Client: The target is low molecular weight phosphotyrosine protein phosphatase from Protostomia.

Target sequence: MTEKKRVLMICLGNLCRSPIAEAVFYDQINKLGLSDSWEVDSAAIIGYHIGKNPDHRSMSIIREKGITDYSHKARQITRDDFFKFDWILAMDNSNIKYLNSMKPPNTTAKIELLGKYDPEGELTIRDPYYDVHIAGFYKVYEQCLRSSKAFLEKHKNK

Starting minibinder: DENEEELERLEDEMEFIAYLMGRLDEAMDRVRKAVERNGGEEALEKISRRARKIRKALEDALIELVERRREAEERQ

Computed backbone of the complex, before any changes:
């Protein structure tokens, strides 16, 4: 009996951080041959940006790193997401606080920081949206890659 | 009842805060693009630091409102 494991990447606006996290996780499940047993999506806490493409800086790095088939439209997290997804992985503690406050009774998804899995111990994936320079976006990518690899290593054979 | 009126007010306030955060995002996007064309990175860094503080305050306010809404719902 094979049932897919579903992961939802969450950040405030679903433009910068969670698209990178989703793209990286998607790329990792494909490289590991796990696409029949794992799914990933991303969403926002706030709905102001619904329908927008990810930030061009995020998309630029995703493509530079060889992930050329990823696209996304920003969406807001829904009540059903708390039951559909096995994990909801957030970027920072503000995201976690919001998610815990809005989650429905009897929520089945595990709500965790993505950075919990980072072997280098960097728990927070900072919002680079207002950055002047692109370095913050590269750091988001590296943190998402480390954490996604560690997450999958921990859970893929269970 | 009074609890239902509080829930409606909290929802209105949450929507307003989310709107303000989105307007700040749009303003910062316009400023950043202008700097990319015309220069002014030092001024942008100052503006960005201030915008981050404002955004943090709005995020904290939104979290507090969501908590108050949850508590009001649980009083039913």
């Amino acid at each position: 009996m094979t049932e897919k494991k579903r992961v939802l990447m969450i950040c405030l606006g679903n433009l910068c951080r969670s698209p990178i996290a989703e793209a990286v996780f998607y790329d990792q499940i494909n490289k590991l041959g796990l696409s029949d047993s794992w799914e990933v999506d991303s969403a926002a806490i706030i709905g102001y940006h619904i329908g927008k493409n990810p930030d061009h800086r995020s998309m630029s790095i995703i493509r530079e790193k060889g992930i050329t088939d990823y696209s996304h439209k920003a969406r807001q997290i829904t009540r059903d997401d708390f039951f559909k997804f096995d994990w909801i992985l957030a970027m920072d503690n503000s995201n976690i606080k919001y998610l815990n406050s809005m989650k429905p009774p009897n929520t089945t998804a595990k709500i965790e920081l993505l950075g919990k899995y980072d072997p280098e111990g960097e728990l927070t994936i900072r919002d680079p949206y207002y950055d002047v320079h692109i370095a913050g976006f590269y750091k988001v990518y590296e943190q998402c890659l480390r954490s996604s690899k560690a997450f999958l290593e921990k859970h893929k054979n269970k | 009842d009074e609890n239902e009126e509080e829930l409606e007010r909290l929802e209105d306030e949450m929507e307003f805060i989310a709107y303000l955060m989105g307007r700040l995002d749009e303003a910062m996007d316009r400023v950043r693009k202008a700097v990319e064309r015309n220069g002014g990175e030092e001024a942008l860094e100052k503006i960005s630091r201030r915008a981050r503080k404002i955004r943090k305050a709005l995020e904290d306010a939104l979290i507090e409102l969501v908590e108050r809404r949850r508590e009001a719902e649980e009083r039913q």

Consultant: Every structure and outcome here comes from a computational prediction, not a laboratory measurement.

Client: The first variant has arginine in place of the binder's Glu26 and phenylalanine in place of its Lys56. What did those residues touch?

Consultant: Glu26, in helix 1, hydrogen-bonds to the target's Tyr48, while Lys56, in helix 2, has no consistent partner. The variant scores below the parent, here the starting design. Arg26 loses Tyr48 and sits near the target's Lys52, so repulsion may contribute. Phe56 finds no lasting contact, and neither mutation's effect is isolated.

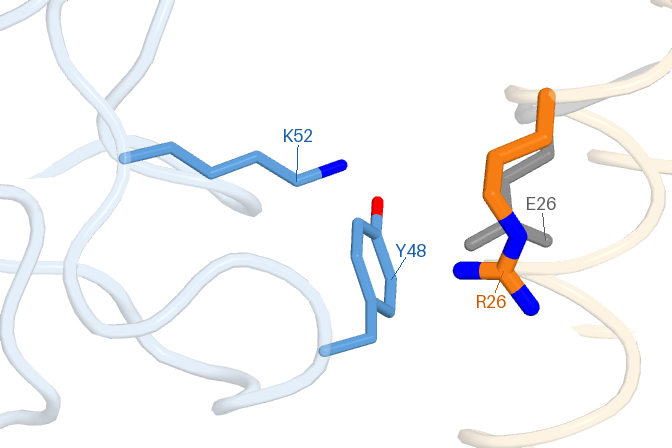
Arginine in place of Glu26 near the target's Tyr48 and Lys52, with the old side chain gray, the new one orange and target residues blue. Here and below, any dashes link polar atoms that lie close in one sampled model; some don't hold up in repeat predictions, and the text doesn't count them.

Client: What about lysine in place of Met28, with glutamate in place of Arg32?

Consultant: Both sit in helix 1. Met28 rests against the target's Tyr130, and Arg32 lies against the target's Arg57 despite their like charges. The pair is predicted to be severely damaging. No reliable bound arrangement emerges, so there are no new contacts to interpret.

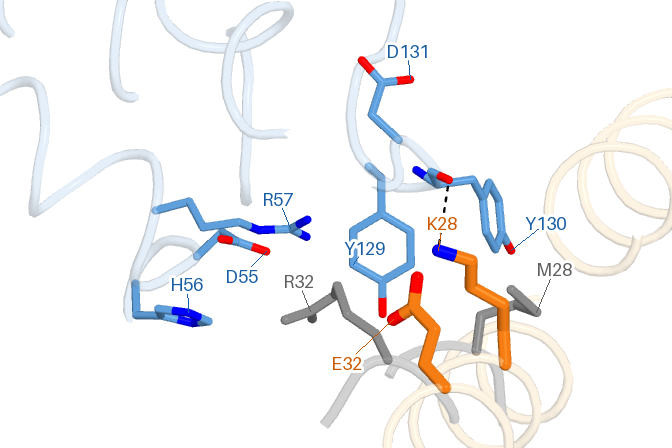
Lysine in place of Met28 and glutamate in place of Arg32, with the target's Arg57, Tyr129 and Tyr130.

Client: And tyrosine in place of Arg55?

Consultant: Arg55, in helix 2, forms a salt bridge with the target's Asp127 and leans on Tyr130. This variant scores far below the parent. Tyr55 touches the target's Leu12 and Tyr130, but a neutral ring cannot supply the salt bridge, which is the likely cost.

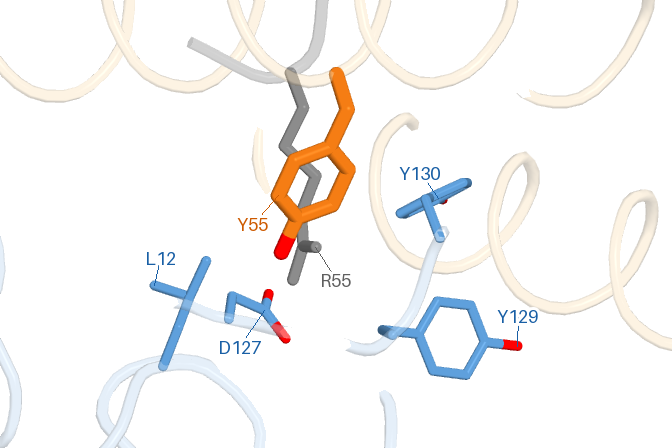
Tyrosine in place of Arg55, with the target's Leu12, Asp127 and Tyr130.

Client: Suppose lysine goes in place of both Met28 and Arg55.

Consultant: Both original residues touch the target's Tyr130, and Arg55 also pairs with Asp127. The combination is predicted to diminish binding. The lysines still reach Tyr130, but the salt bridge disappears. Positive charge alone may be insufficient at position 55, though the second mutation clouds that reading.

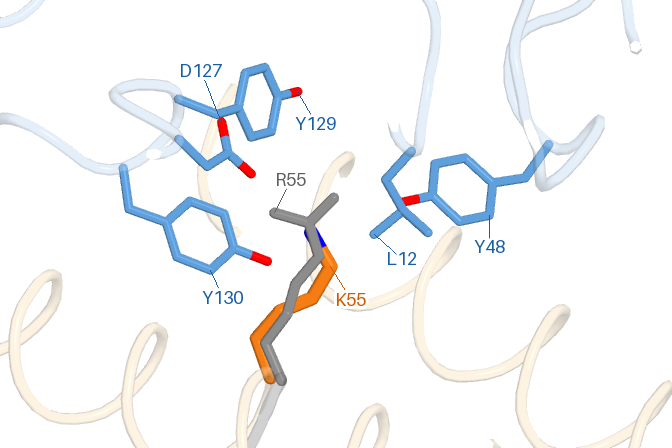
Lysine in place of Arg55, with the target's Asp127 and Tyr130.

Client: How does aspartate in place of Arg32 fare?

Consultant: Arg32 neighbors the target's Arg57, so this puts an opposite charge where a like one was. It is predicted to diminish binding sharply. The complex has no dependable modelled arrangement, and the original contacts don't explain why. An apparent repulsion is evidently not always relieved by reversing a charge.

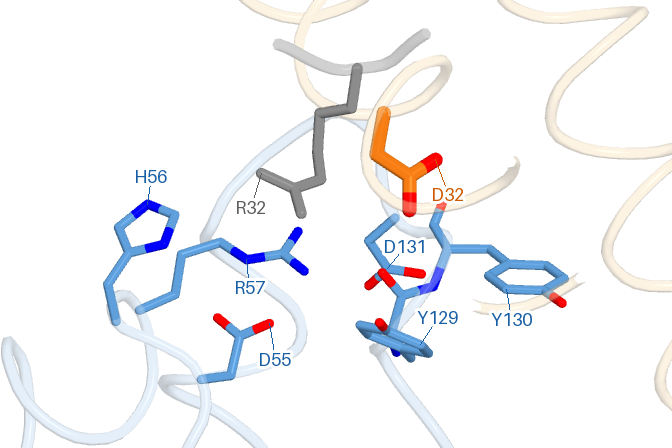
Aspartate in place of Arg32, overlaid on the parent's pose near the target's His56 and Arg57.

Client: What happens with only lysine in place of Met28?

Consultant: That changes a nonpolar side chain lying against the target's Tyr130, and the result scores far below the parent. Lys28 still touches the ring, but the binder's Arg55 loses its salt bridge to Asp127. A charge here probably disturbs the fit around Tyr130. The contacts don't explain why the double lysine variant suffers less.

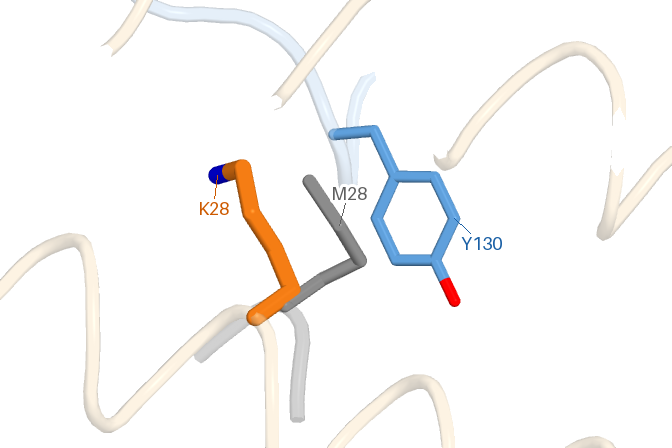
Lysine in place of Met28, with the target's Tyr130.

Client: Next is glutamate in place of Arg32, together with tyrosine in place of Arg55.

Consultant: These arginines meet the target's Arg57 and Asp127, respectively, with Arg55 also against Tyr130. The predicted damage is large, and the binder's placement becomes uncertain. Tyr55 is costly by itself, so this says little about Glu32.

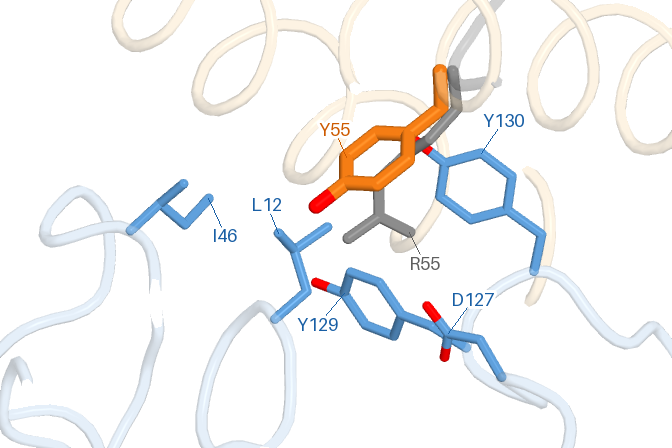
Tyrosine in place of Arg55, overlaid on the parent's pose near the target's Leu12, Asp127 and Tyr130.

Client: And alanine in place of Glu26, with lysine in place of Arg32?

Consultant: Glu26 hydrogen-bonds to the target's Tyr48, and Arg32 adjoins its Arg57. This variant scores below the parent. Ala26 no longer holds Tyr48, while Lys32 stays near Arg57 and bonds to the backbone of the target's Tyr129. Both variants that replace Glu26 lose ground, suggesting its contact matters, but each carries another mutation.

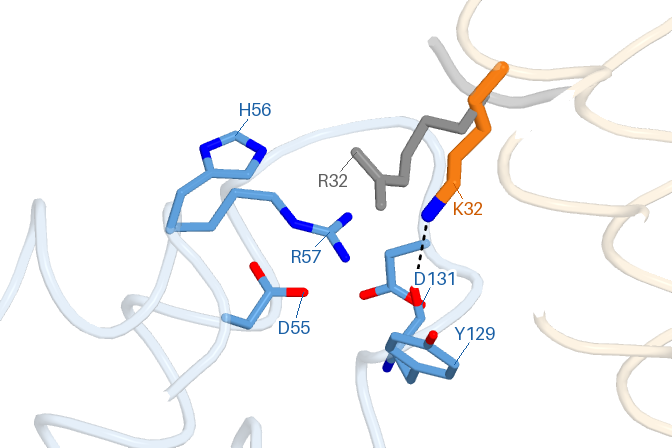
Lysine in place of Arg32, with the target's Arg57 and Tyr129.

Client: What does asparagine in place of Ser48 do?

Consultant: Ser48, in helix 2, hydrogen-bonds to the backbone of the target's Tyr130. The mutation is predicted to diminish binding. Asn48 keeps that bond and adds contact with Tyr130, so no lost interaction accounts for the drop. Perhaps the larger side chain fits less comfortably so close to the backbone.

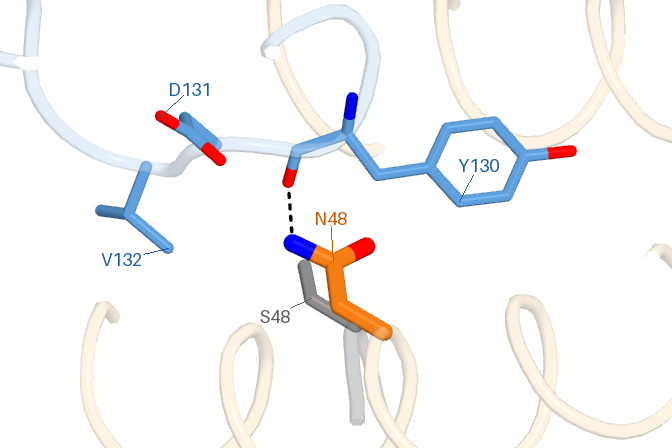
Asparagine in place of Ser48, with the target's Tyr130, Asp131 and Val132.

Client: How about glycine in place of Arg32?

Consultant: That removes the side chain lying against the target's Arg57. It is predicted to be tolerated, scoring about level with the parent, and is not carried forward. Gly32 has no regular partner, while the binder's Arg23 settles against the target's Tyr48 and its Arg52 bonds to the backbone of Asp127. Arg32 therefore seems dispensable, and the trouble with aspartate probably comes from what it introduces.

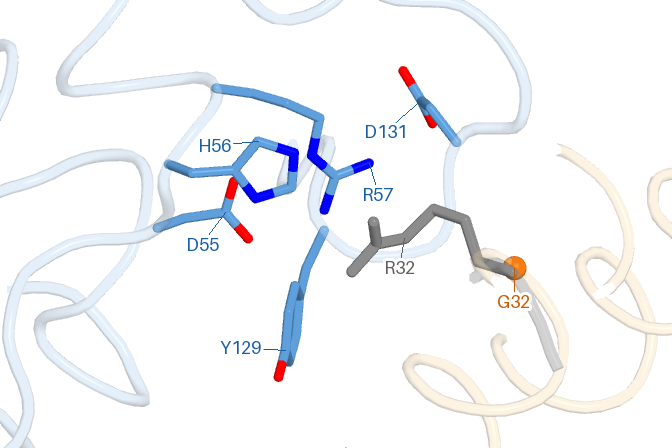
Glycine in place of Arg32, with the target's His56, Arg57 and Tyr129.

Client: And glutamine in place of Arg23?

Consultant: Arg23, in helix 1, only grazes the target's Tyr48. Predicted binding is essentially unchanged, and the parent stays. Gln23 makes no persistent contact, so the original one was probably worth little.

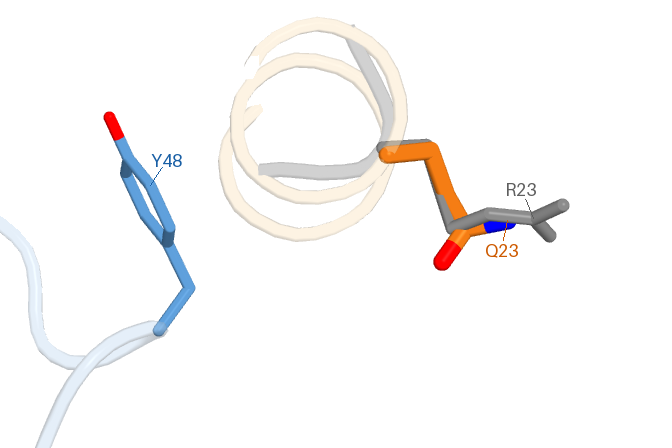
Glutamine in place of Arg23, with the target's Tyr48.

Client: What of aspartate in place of Met28?

Consultant: This again changes the methionine against the target's Tyr130. The variant scores far below the parent, with no trustworthy docked structure. Since both charges fare badly here, the ring likely prefers a nonpolar neighbor.

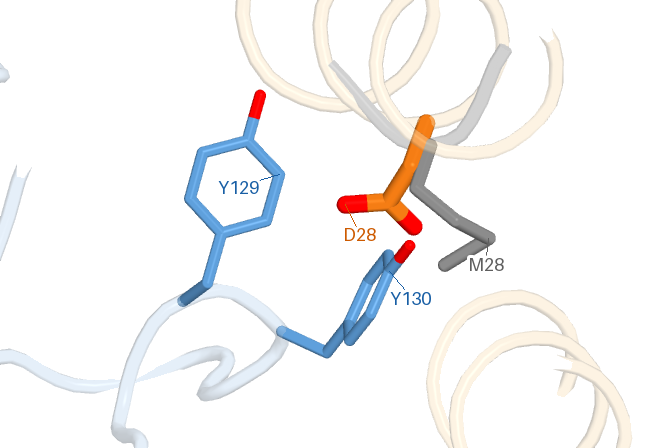
Aspartate in place of Met28, with the target's Tyr129 and Tyr130.

Client: Now take leucine in place of Ile17, with glutamine in place of Leu44.

Consultant: Ile17, in helix 1, has no stable contact with the target, and Leu44, in helix 2, touches its Val132. Together the mutations are predicted to boost binding, and this variant becomes the parent. Leu17 still lacks a partner and Gln44 keeps Val132. Elsewhere, the binder's Arg55 gains contact with the target's Leu12 and a hydrogen bond to Tyr130. The helices may seat a little differently, but neither mutation can be credited separately.

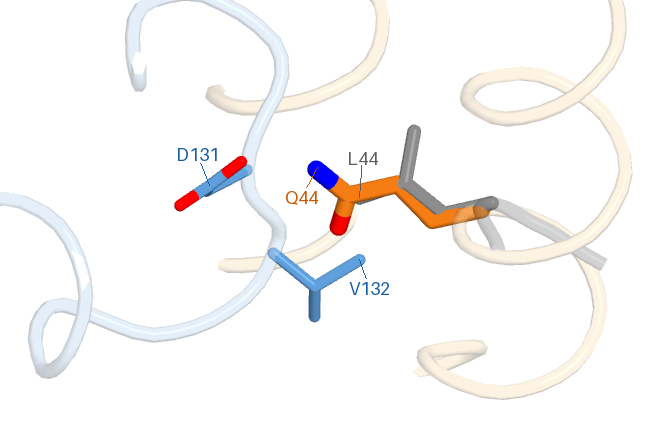
Glutamine in place of Leu44, with the target's Asp131 and Val132.

Client: On that parent, what does tyrosine in place of Arg52 do?

Consultant: Arg52, in helix 2, touches the target's Tyr130 and forms a salt bridge with Asp131, but sits near the positive Arg126. The mutation is predicted to be advantageous and is carried forward. Tyr52 stays against Tyr130 and hydrogen-bonds to the target's Arg126 and Asp131, and to the backbone of Asp127, Tyr130 and Asp131. The binder's Asp29 also gains a bond to the target's Tyr129. A neutral ring with a hydroxyl probably suits this loop of mixed charges, offering hydrogen bonds without repulsion.

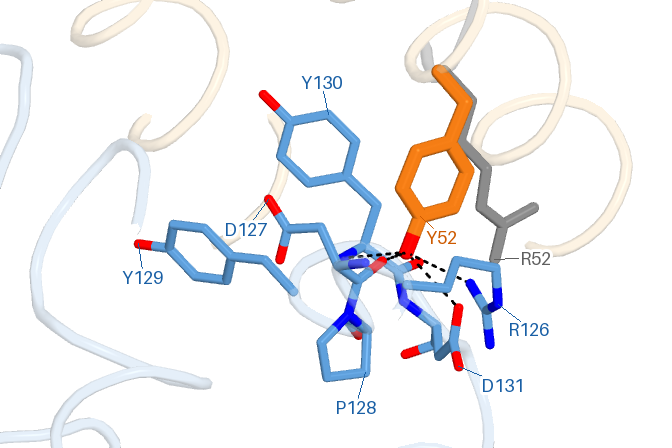
Tyrosine in place of Arg52, with the target's Arg126, Asp127, Tyr130 and Asp131.

Client: What about lysine in place of Asp25 and tyrosine in place of Asp29?

Consultant: Both are in helix 1. Asp25 hydrogen-bonds to the target's His49 and Tyr130 and touches Tyr129, to which Asp29 bonds. The variant scores below the parent, so both aspartates stay. Lys25 remains against both target tyrosines and bonds to Tyr129 through the backbone, but the bonds to His49 and Tyr130 vanish. Tyr29 merely brushes Tyr129. The binder's Arg32 and Glu41 find new partners, which apparently cannot offset the lost aspartate bonds. Either mutation could be responsible.

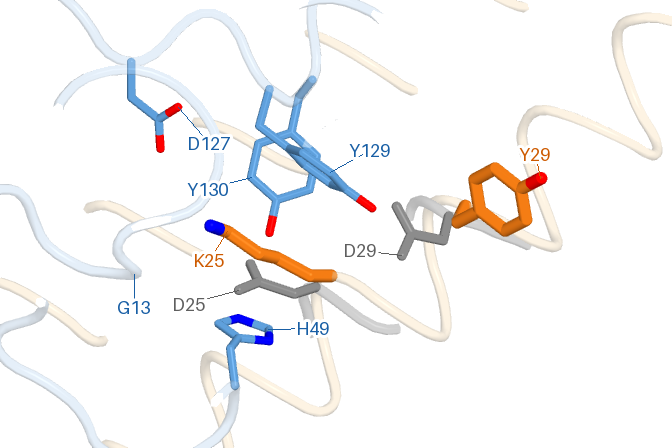
Lysine in place of Asp25 and tyrosine in place of Asp29, with the target's His49, Tyr129 and Tyr130.

Client: And aspartate in place of Ala18?

Consultant: Ala18, in helix 1, sits against the target's Ile46. This variant scores above the parent and replaces it. Asp18 keeps Ile46 and adds hydrogen bonds to the backbone of the target's Gly47 and Tyr48. A short carboxylate is well suited to accepting bonds from a loop's backbone amides, which likely explains the gain. Elsewhere, the binder's Glu67 bonds to the target's Ser101, while Tyr52 loses its bond to Arg126.

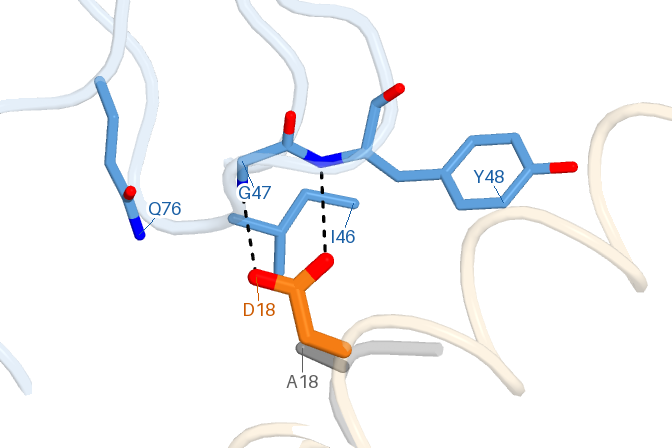
Aspartate in place of Ala18, with the target's Ile46, Gly47 and Tyr48.

Client: Which design is best overall?

Consultant: That last variant, which carries Leu17, Asp18, Gln44 and Tyr52. It scores far above the starting design, and its interface is predicted with confidence.

Final sequence: DENEEELERLEDEMEFLDYLMGRLDEAMDRVRKAVERNGGEEAQEKISRRAYKIRKALEDALIELVERRREAEERQ

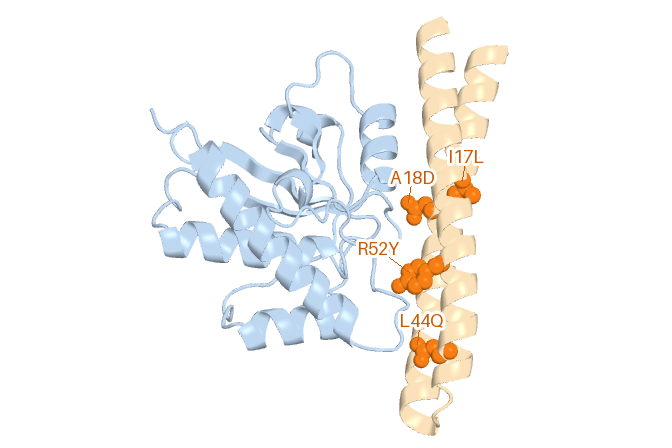
The whole final complex, with the target pale blue, the binder pale orange and side chains that differ from the start as orange spheres.

Client: So what does this target want from a binder?

Consultant: The predictions favor a close fit around the target's loop from Asp127 to Val132, especially Tyr130. On the binder, that means nonpolar methionine at 28, a small serine at 48, tyrosine at 52 for hydrogen bonds to the loop, and arginine at 55 to pair with Asp127.

Along the target's stretch from Ile46 to His49, they favor acidic hydrogen-bond acceptors. Asp18 has the clearest support. The case for Asp25 and Glu26, as for Asp29 beside the target's Tyr129, rests on paired mutations. Leu17 and Gln44 likewise are supported only together. The binder's Leu62, Ile63 and Val66 lie against the target's Tyr98, though no variant probes them.

The binder's Arg23 and Arg32 appear expendable, but the predictions argue against an acid at 32, either charge at 28, asparagine at 48, and any mutation at 55 that gives up the salt bridge.